# A helical minibinder against a DUF3006 domain

The starting design was a 71-residue, four-helix minibinder lying across a helix and the neighboring strands and loops of its target, a DUF3006 domain-containing protein from Bacillota.

Target sequence: MKYSVDRIENDKIIVQNLETLQMEEISKDKIPFSVRDGDILKLENNTYQLDEAEKEKRKKRIQEKLNKLKQISNN

Starting design: SREARRELIRILEQLAKKGPDSKEAQELYRRILELYKRSGMSKEDILDIVYQVFGDPAGEGYYRRIREVLQ

A model of the two together, with the target as the first chain:
């Protein structure tokens, strides 16, 4: 299960579940590391981890879409 | 409007690098609102471009925030 960090509050982290698109809350007790908006988390063996590979994959997709739009805008 | 479209794309590229809720992103959202007010581009045109870049699943947080700024 994968999540995108939406925002960080005092005692919880608000995430979007990337399969259901529902907003969920995760207690900071369950995330014993720093997170920032836009980070991708994965839940494996009841443990949340940063998913750097998925984050990088999403960055590449965004840049590809931007490159296509730059080509169109030059017309 | 071509220049406005190019500026929008540059802003979106900077947003992708900075993340959706950084302090730099807040300035970039303000610049999108200014561009909307000055350029004659419709909200629909702006949001269509934003969705092509940040649409599900790649950038829902960006799209939602930009949609709210233009509301």
């Amino acid at each position: 299960m994968k999540y995108s960090v939406d925002r960080i509050e005092n005692d919880k982290i608000i995430v979007q579940n990337l399969e259901t698109l529902q907003m969920e809350e995760i207690s900071k007790d369950k995330i014993p590391f720093s997170v920032r908006d836009g980070d991708i988390l994965k839940l494996e063996n009841n443990t949340y981890q940063l998913d750097e590979a998925e984050k990088e994959k999403r960055k590449k997709r965004i840049q590809e879409k931007l490159n296509k739009l730059k080509q169109i805008s030059n017309n | 409007s071509r220049e406005a479209r190019r500026e929008l794309i540059r802003i979106l590229e900077q947003l992708a690098k900075k993340g959706p809720d950084s302090k730099e992103a807040q300035e970039l959202y303000r610049r999108i609102l200014e561009l909307y007010k000055r350029s004659g581009m419709s909200k629909e045109d702006i949001l269509d471009i934003v969705y092509q870049v940040f649409g599900d699943p790649a950038g829902e947080g960006y799209y939602r925030r930009i949609r709210e700024v233009l509301q």

Binder residues I9, E13, Q52, V53 and F54 rested against I62, L66, L69 and K70 on the target's helix. Elsewhere, the binder's P20 and D21 met target D37, and its R64 formed a salt bridge with target D6.

All structures and binding outcomes here were computed by a structure prediction model, not measured. Each mutant was compared with the parent sequence, meaning the best design up to that point.

## Helix 4 and the contacts along the target's helix

When R65A was applied to the binder, predicted binding went down. R65 had only grazed the target's D6 and D37, yet the mutant could not be placed with confidence. A positive charge near these aspartates may have mattered even without close contact.

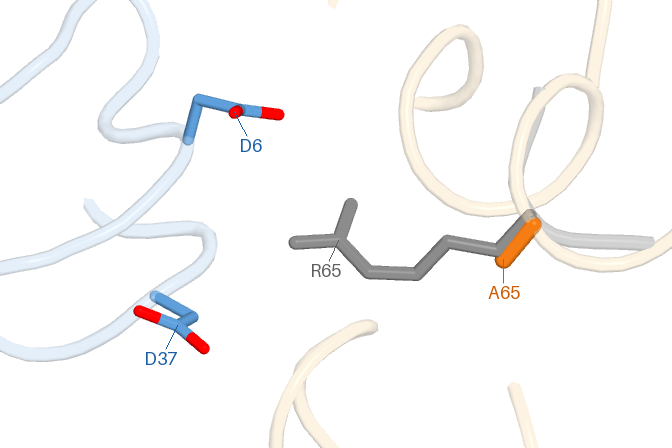
R65A near target D6 and D37, overlaid on the parent's pose, with the old side chain gray, the new one orange and target residues blue. Only one of the repeated predictions is pictured each time, with dashes for its possible hydrogen bonds; the discussion ignores those that don't recur across predictions.

The predicted effect of E13D+F54L was that binding got weaker. E13 had hydrogen-bonded to target Q63, leaned on L66 and formed a salt bridge with K70, while F54 lay against I62. Both replacements were smaller and perhaps lacked the reach, but the pose was uncertain and neither could be singled out.

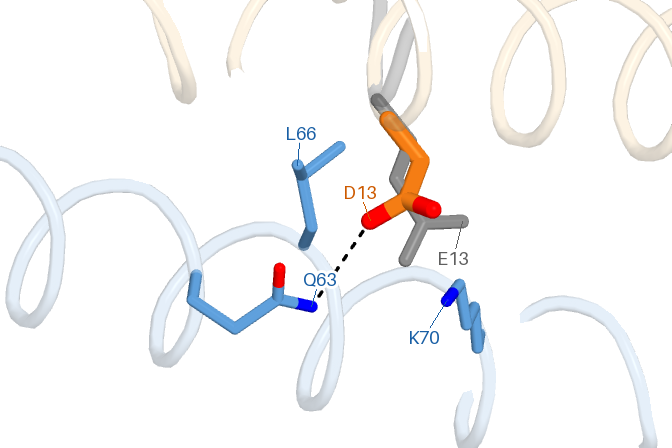
E13D beside target Q63, L66 and K70.

With A16F+V53Y, the binder was expected to bind less tightly. A16 had brushed the target's I62 and L66, and V53 had sat against L66. Two added aromatic rings may have crowded this patch, though no reliable pose emerged to show it.

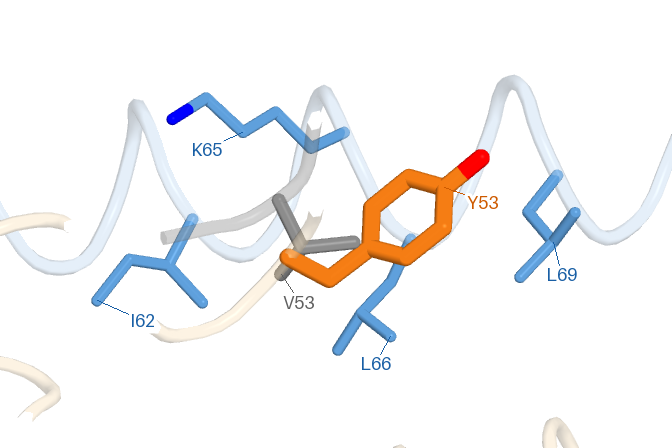
V53Y beside target I62, K65, L66 and L69.

Introducing A58L+R64I lowered predicted binding and left the docking in doubt. A58 had made only glancing contact with target R58, whereas R64 had paired with D6, a salt bridge that isoleucine cannot form.

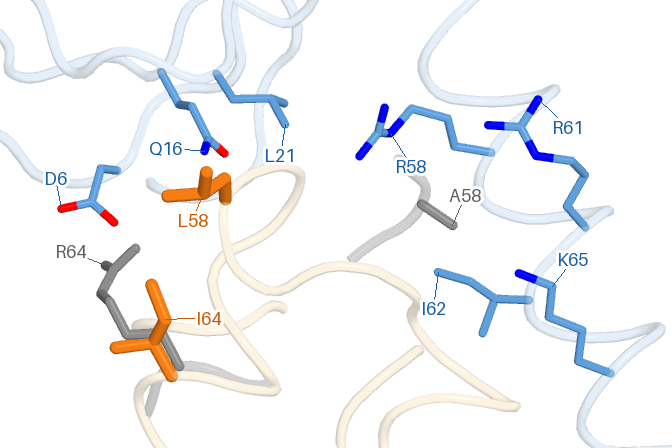
A58L+R64I overlaid on the parent's pose, with target D6, Q16, L21, R58, R61, I62 and K65.

The model suggested that R64F also loosened binding, again without a dependable pose. Since this mutation stood alone, it gave clearer evidence that the charge pairing with target D6 mattered and that a hydrophobic side chain was no substitute.

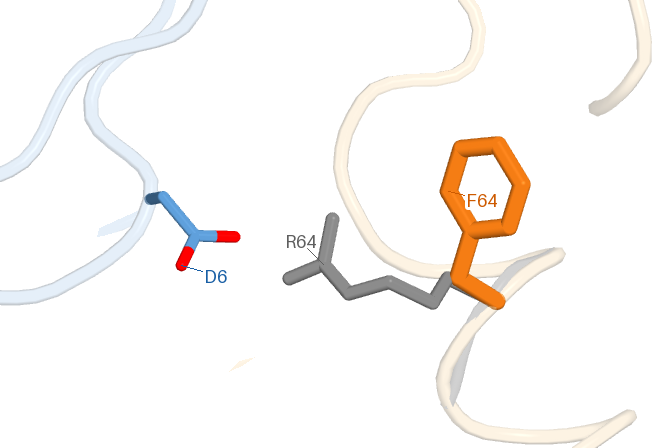
R64F overlaid on the parent's pose, near target D6.

Once I49M was introduced, the modeled interaction stayed about as strong. I49 had only skimmed target L69, and methionine made no lasting contact, although the binder's P57 now settled against target L21. The starting design remained the parent sequence.

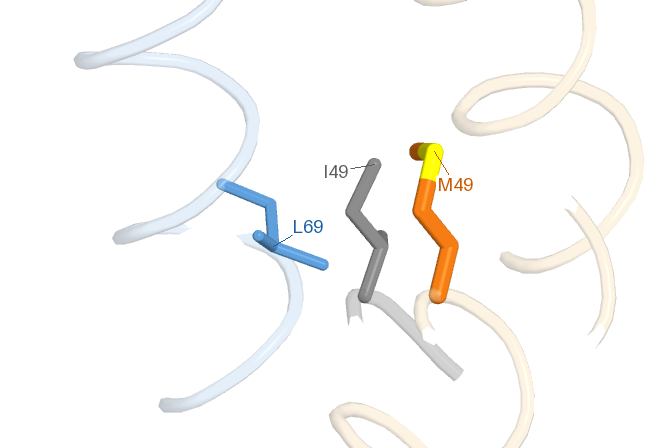
I49M near target L69.

When Y62R was applied, predicted binding went up sharply, and this mutant became the parent sequence. The tyrosine had no consistent target contact and the arginine merely brushed I62, so direct contacts explained little. The visible changes lay elsewhere: the binder's D21 and S22 gained backbone hydrogen bonds to target D37, while D21 came to rest on R7 and lost its charge clash with D37. The binder may have seated itself differently.

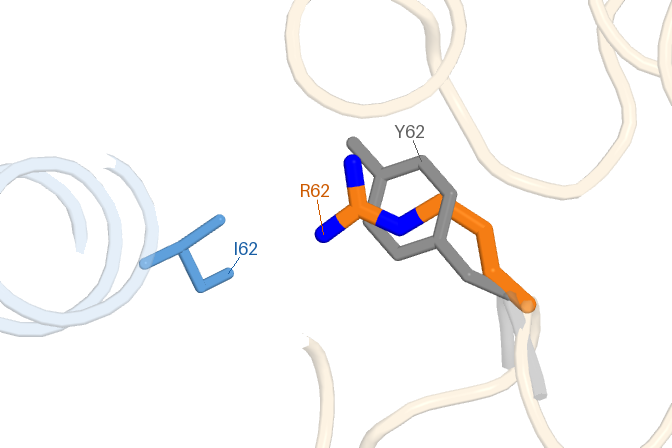
Y62R near target I62.

## The binder's loops and helix 1

The predicted effect of D21R was that binding got weaker. The arginine kept the backbone hydrogen bond to target D37 and added a salt bridge with D6, but it also put a positive charge beside target R7, and the binder's S22 lost its bond to D37. Those costs apparently outweighed the new bridge.

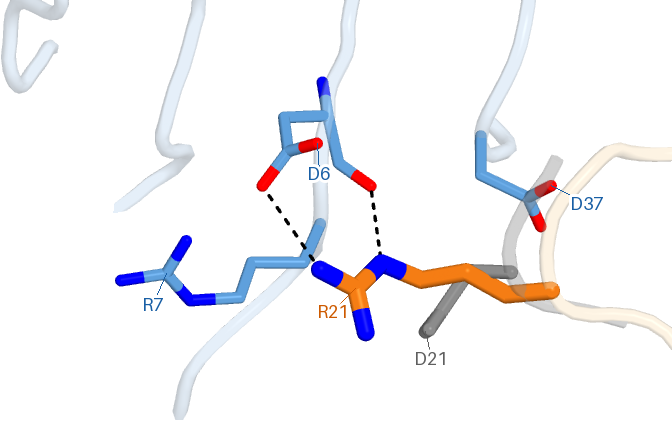
D21R among target D6, R7 and D37.

With L12N+F54H, the binder was expected to bind far less tightly, and its position became unclear. L12 had lightly touched target L66, and F54 had covered I62. More polar side chains probably suited this greasy surface poorly, though their separate effects were unknown.

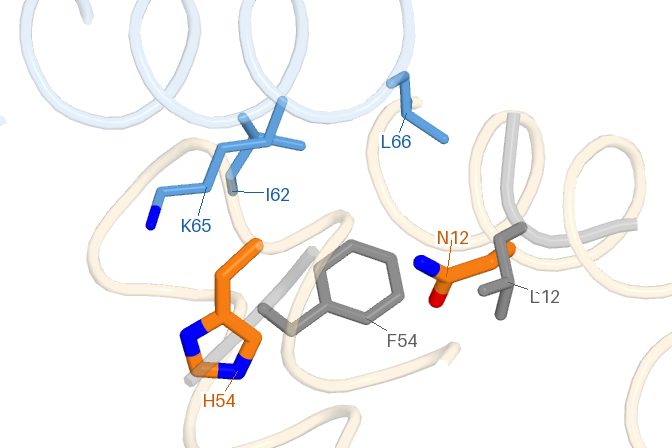
L12N+F54H overlaid on the parent's pose, with target I62, K65 and L66.

Introducing I9R greatly lowered predicted binding. Arginine lay against the target's L69 and K70, as isoleucine had, but the binder's E13 no longer packed against K70. Such a small change in contacts hardly explained the drop; a compact, nonpolar side chain may simply have fitted this spot better.

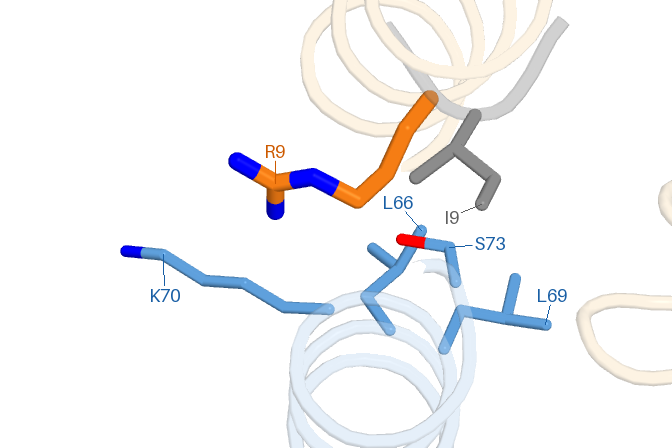
I9R beside target L66, L69, K70 and S73.

The model suggested that F54V+A58Y loosened binding greatly, with no trustworthy pose. Valine offered less surface than F54 had presented to target I62. Tyrosine added bulk where A58 had just cleared the target's Q16, L18, L21 and R58. Either could have spoiled the fit.

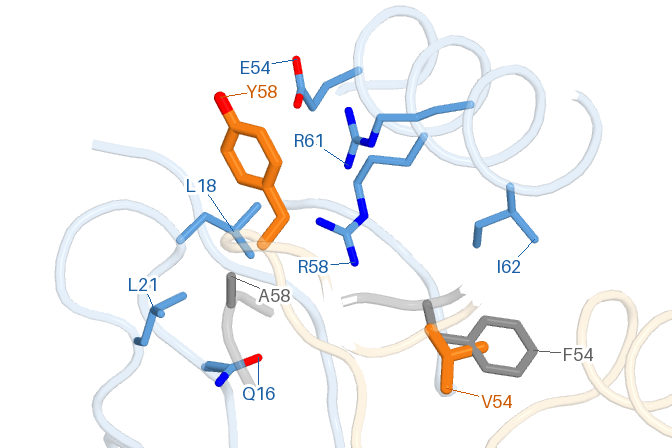
F54V+A58Y with target Q16, L18, L21, E54, R58, R61 and I62.

Once E13D+A16V was introduced, the predicted interaction weakened severely and the placement became unreliable. Aspartate shortened the side chain that had spanned target L66 and bridged to K70, while valine added a branch close to I62 and L66. This echoed the earlier mutants at both positions, though neither position was changed alone.

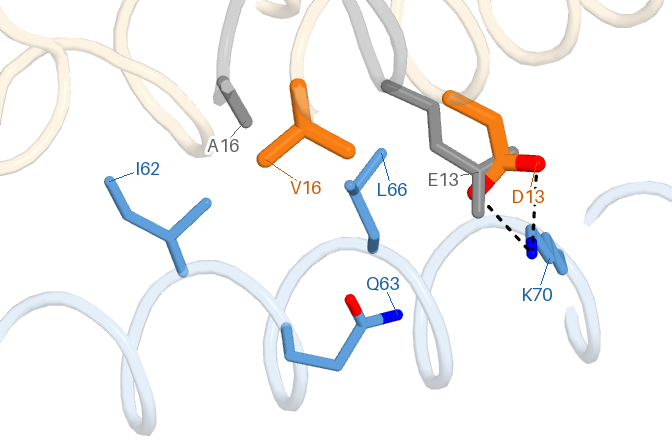
E13D+A16V beside target I62, Q63, L66 and K70.

When R6Q+K23P was applied, predicted binding went up, and both mutations entered the parent sequence. R6 had hydrogen-bonded to the backbone of target S73, but neither Q6 nor P23 held a steady target contact, and the binder's R64 now lay near the like-charged target R7. The contacts did not account for the gain. Proline may have steadied the start of helix 2, but the credit could not be divided.

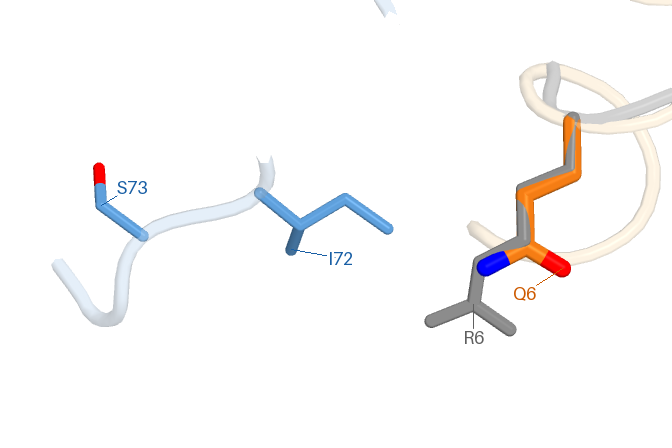
R6Q near target I72 and S73.

The predicted effect of D21P+A58L was that binding got much weaker. P21 still touched target D37, but lost the contact with R7 and the backbone hydrogen bond to D37, perhaps because proline has no amide hydrogen to donate. The binder's P20 and S22 also lost their contacts with D37, and E13 stopped packing on K70. Meanwhile, L58 traded alanine's contact with target L21 and backbone bond to R58 for packing against R58, R61, I62 and K65. That new packing evidently did not repay the losses.

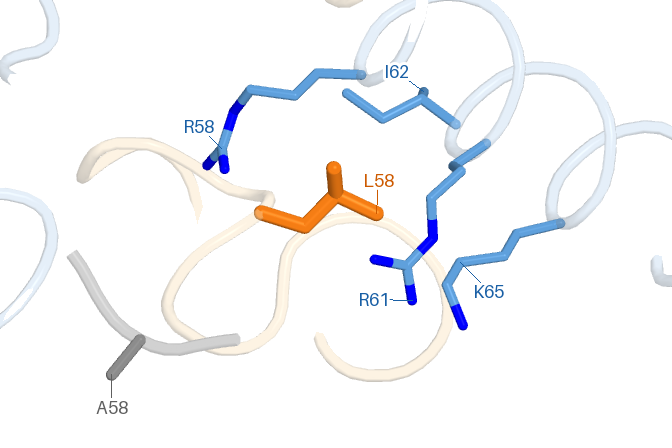
A58L with target R58, R61, I62 and K65, the old binder overlaid on the new pose.

With L12Y+P20I, the binder was expected to bind far less tightly, and no clear docking emerged. P20 had nestled against the target's D37 and G38, and L12 had grazed L66. Losing proline's rigidity could have unsettled the loop, or tyrosine could have been a poor fit in helix 1.

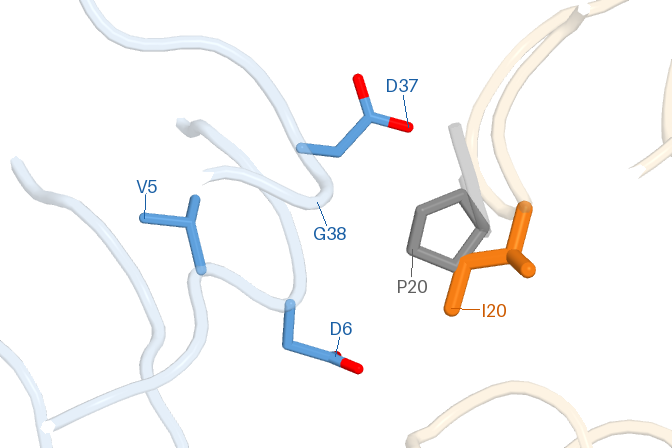
P20I overlaid on the parent's pose, with target V5, D6, D37 and G38.

Introducing G59F raised predicted binding, and this mutant became the parent sequence. Glycine had offered a backbone hydrogen bond to target S4. Phenylalanine instead lay against the target's R58, K59 and I62, while the binder's A58 took over the bond to S4. Binder P57 gained contact with L21 and E13 regained a hydrogen bond to Q63, although F54 left I62 and E13 lost its packing on K70. The ring probably helped by covering I62 and the nonpolar stems of the two basic side chains.

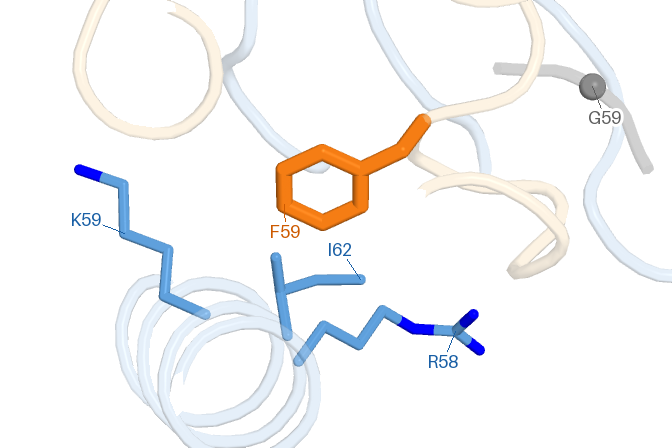
G59F against target R58, K59 and I62, the old binder overlaid on the new pose.

The model suggested that I9Y+R65N loosened binding greatly. Y9 kept the contacts with target L69 and K70 and added a hydrogen bond to S73. However, R65 had by now formed both a salt bridge to target D6 and a hydrogen bond to its backbone, and asparagine kept neither. The binder's F54 returned to I62, but A58 lost its bond to S4. Both positions had also fared badly when mutated alone, so either could have contributed.

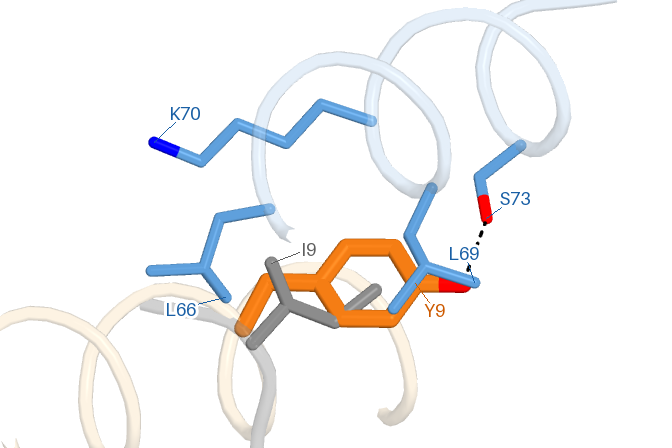
I9Y beside target L66, L69, K70 and S73.

## What this target wants from a binder

The best design carried R6Q+K23P+G59F+Y62R. It had a confidently modeled interface and was predicted to bind far better than the starting design.

Final design: SREARQELIRILEQLAKKGPDSPEAQELYRRILELYKRSGMSKEDILDIVYQVFGDPAFEGRYRRIREVLQ

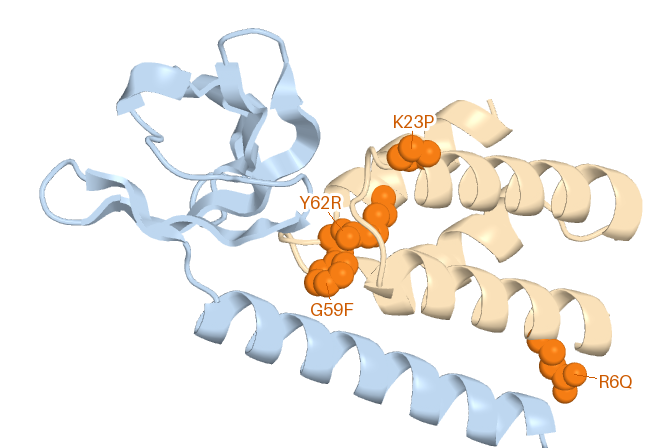
The whole final complex, with the target pale blue, the binder pale orange and side chains that differ from the start as orange spheres.

Along the target's helix, the predictions favored nonpolar side chains of fitting size: I9 against L69 and K70, V53 against L66, and an aromatic F59 over R58, K59 and I62. Charged partners flanked them, with E13 reaching Q63 and K70, and D56, never mutated, pairing with R58 and R61.

Around the target's D6 and D37, they favored arginines at binder positions 64 and 65, plus a P20, D21 and S22 loop able to make backbone hydrogen bonds to D37. A small A58 sat by target L18 and bonded through its backbone to S4. Arginine at 62 and the pairing of Q6 with P23 were also favored, with little direct contact to explain why.

The predictions argued against removing the arginines facing target D6 and against putting arginine at binder positions 9 or 21. More tentatively, because these mutations came in pairs, they disfavored shortening E13, enlarging A16, V53 or A58, replacing L12, P20 or F54, and placing proline at 21.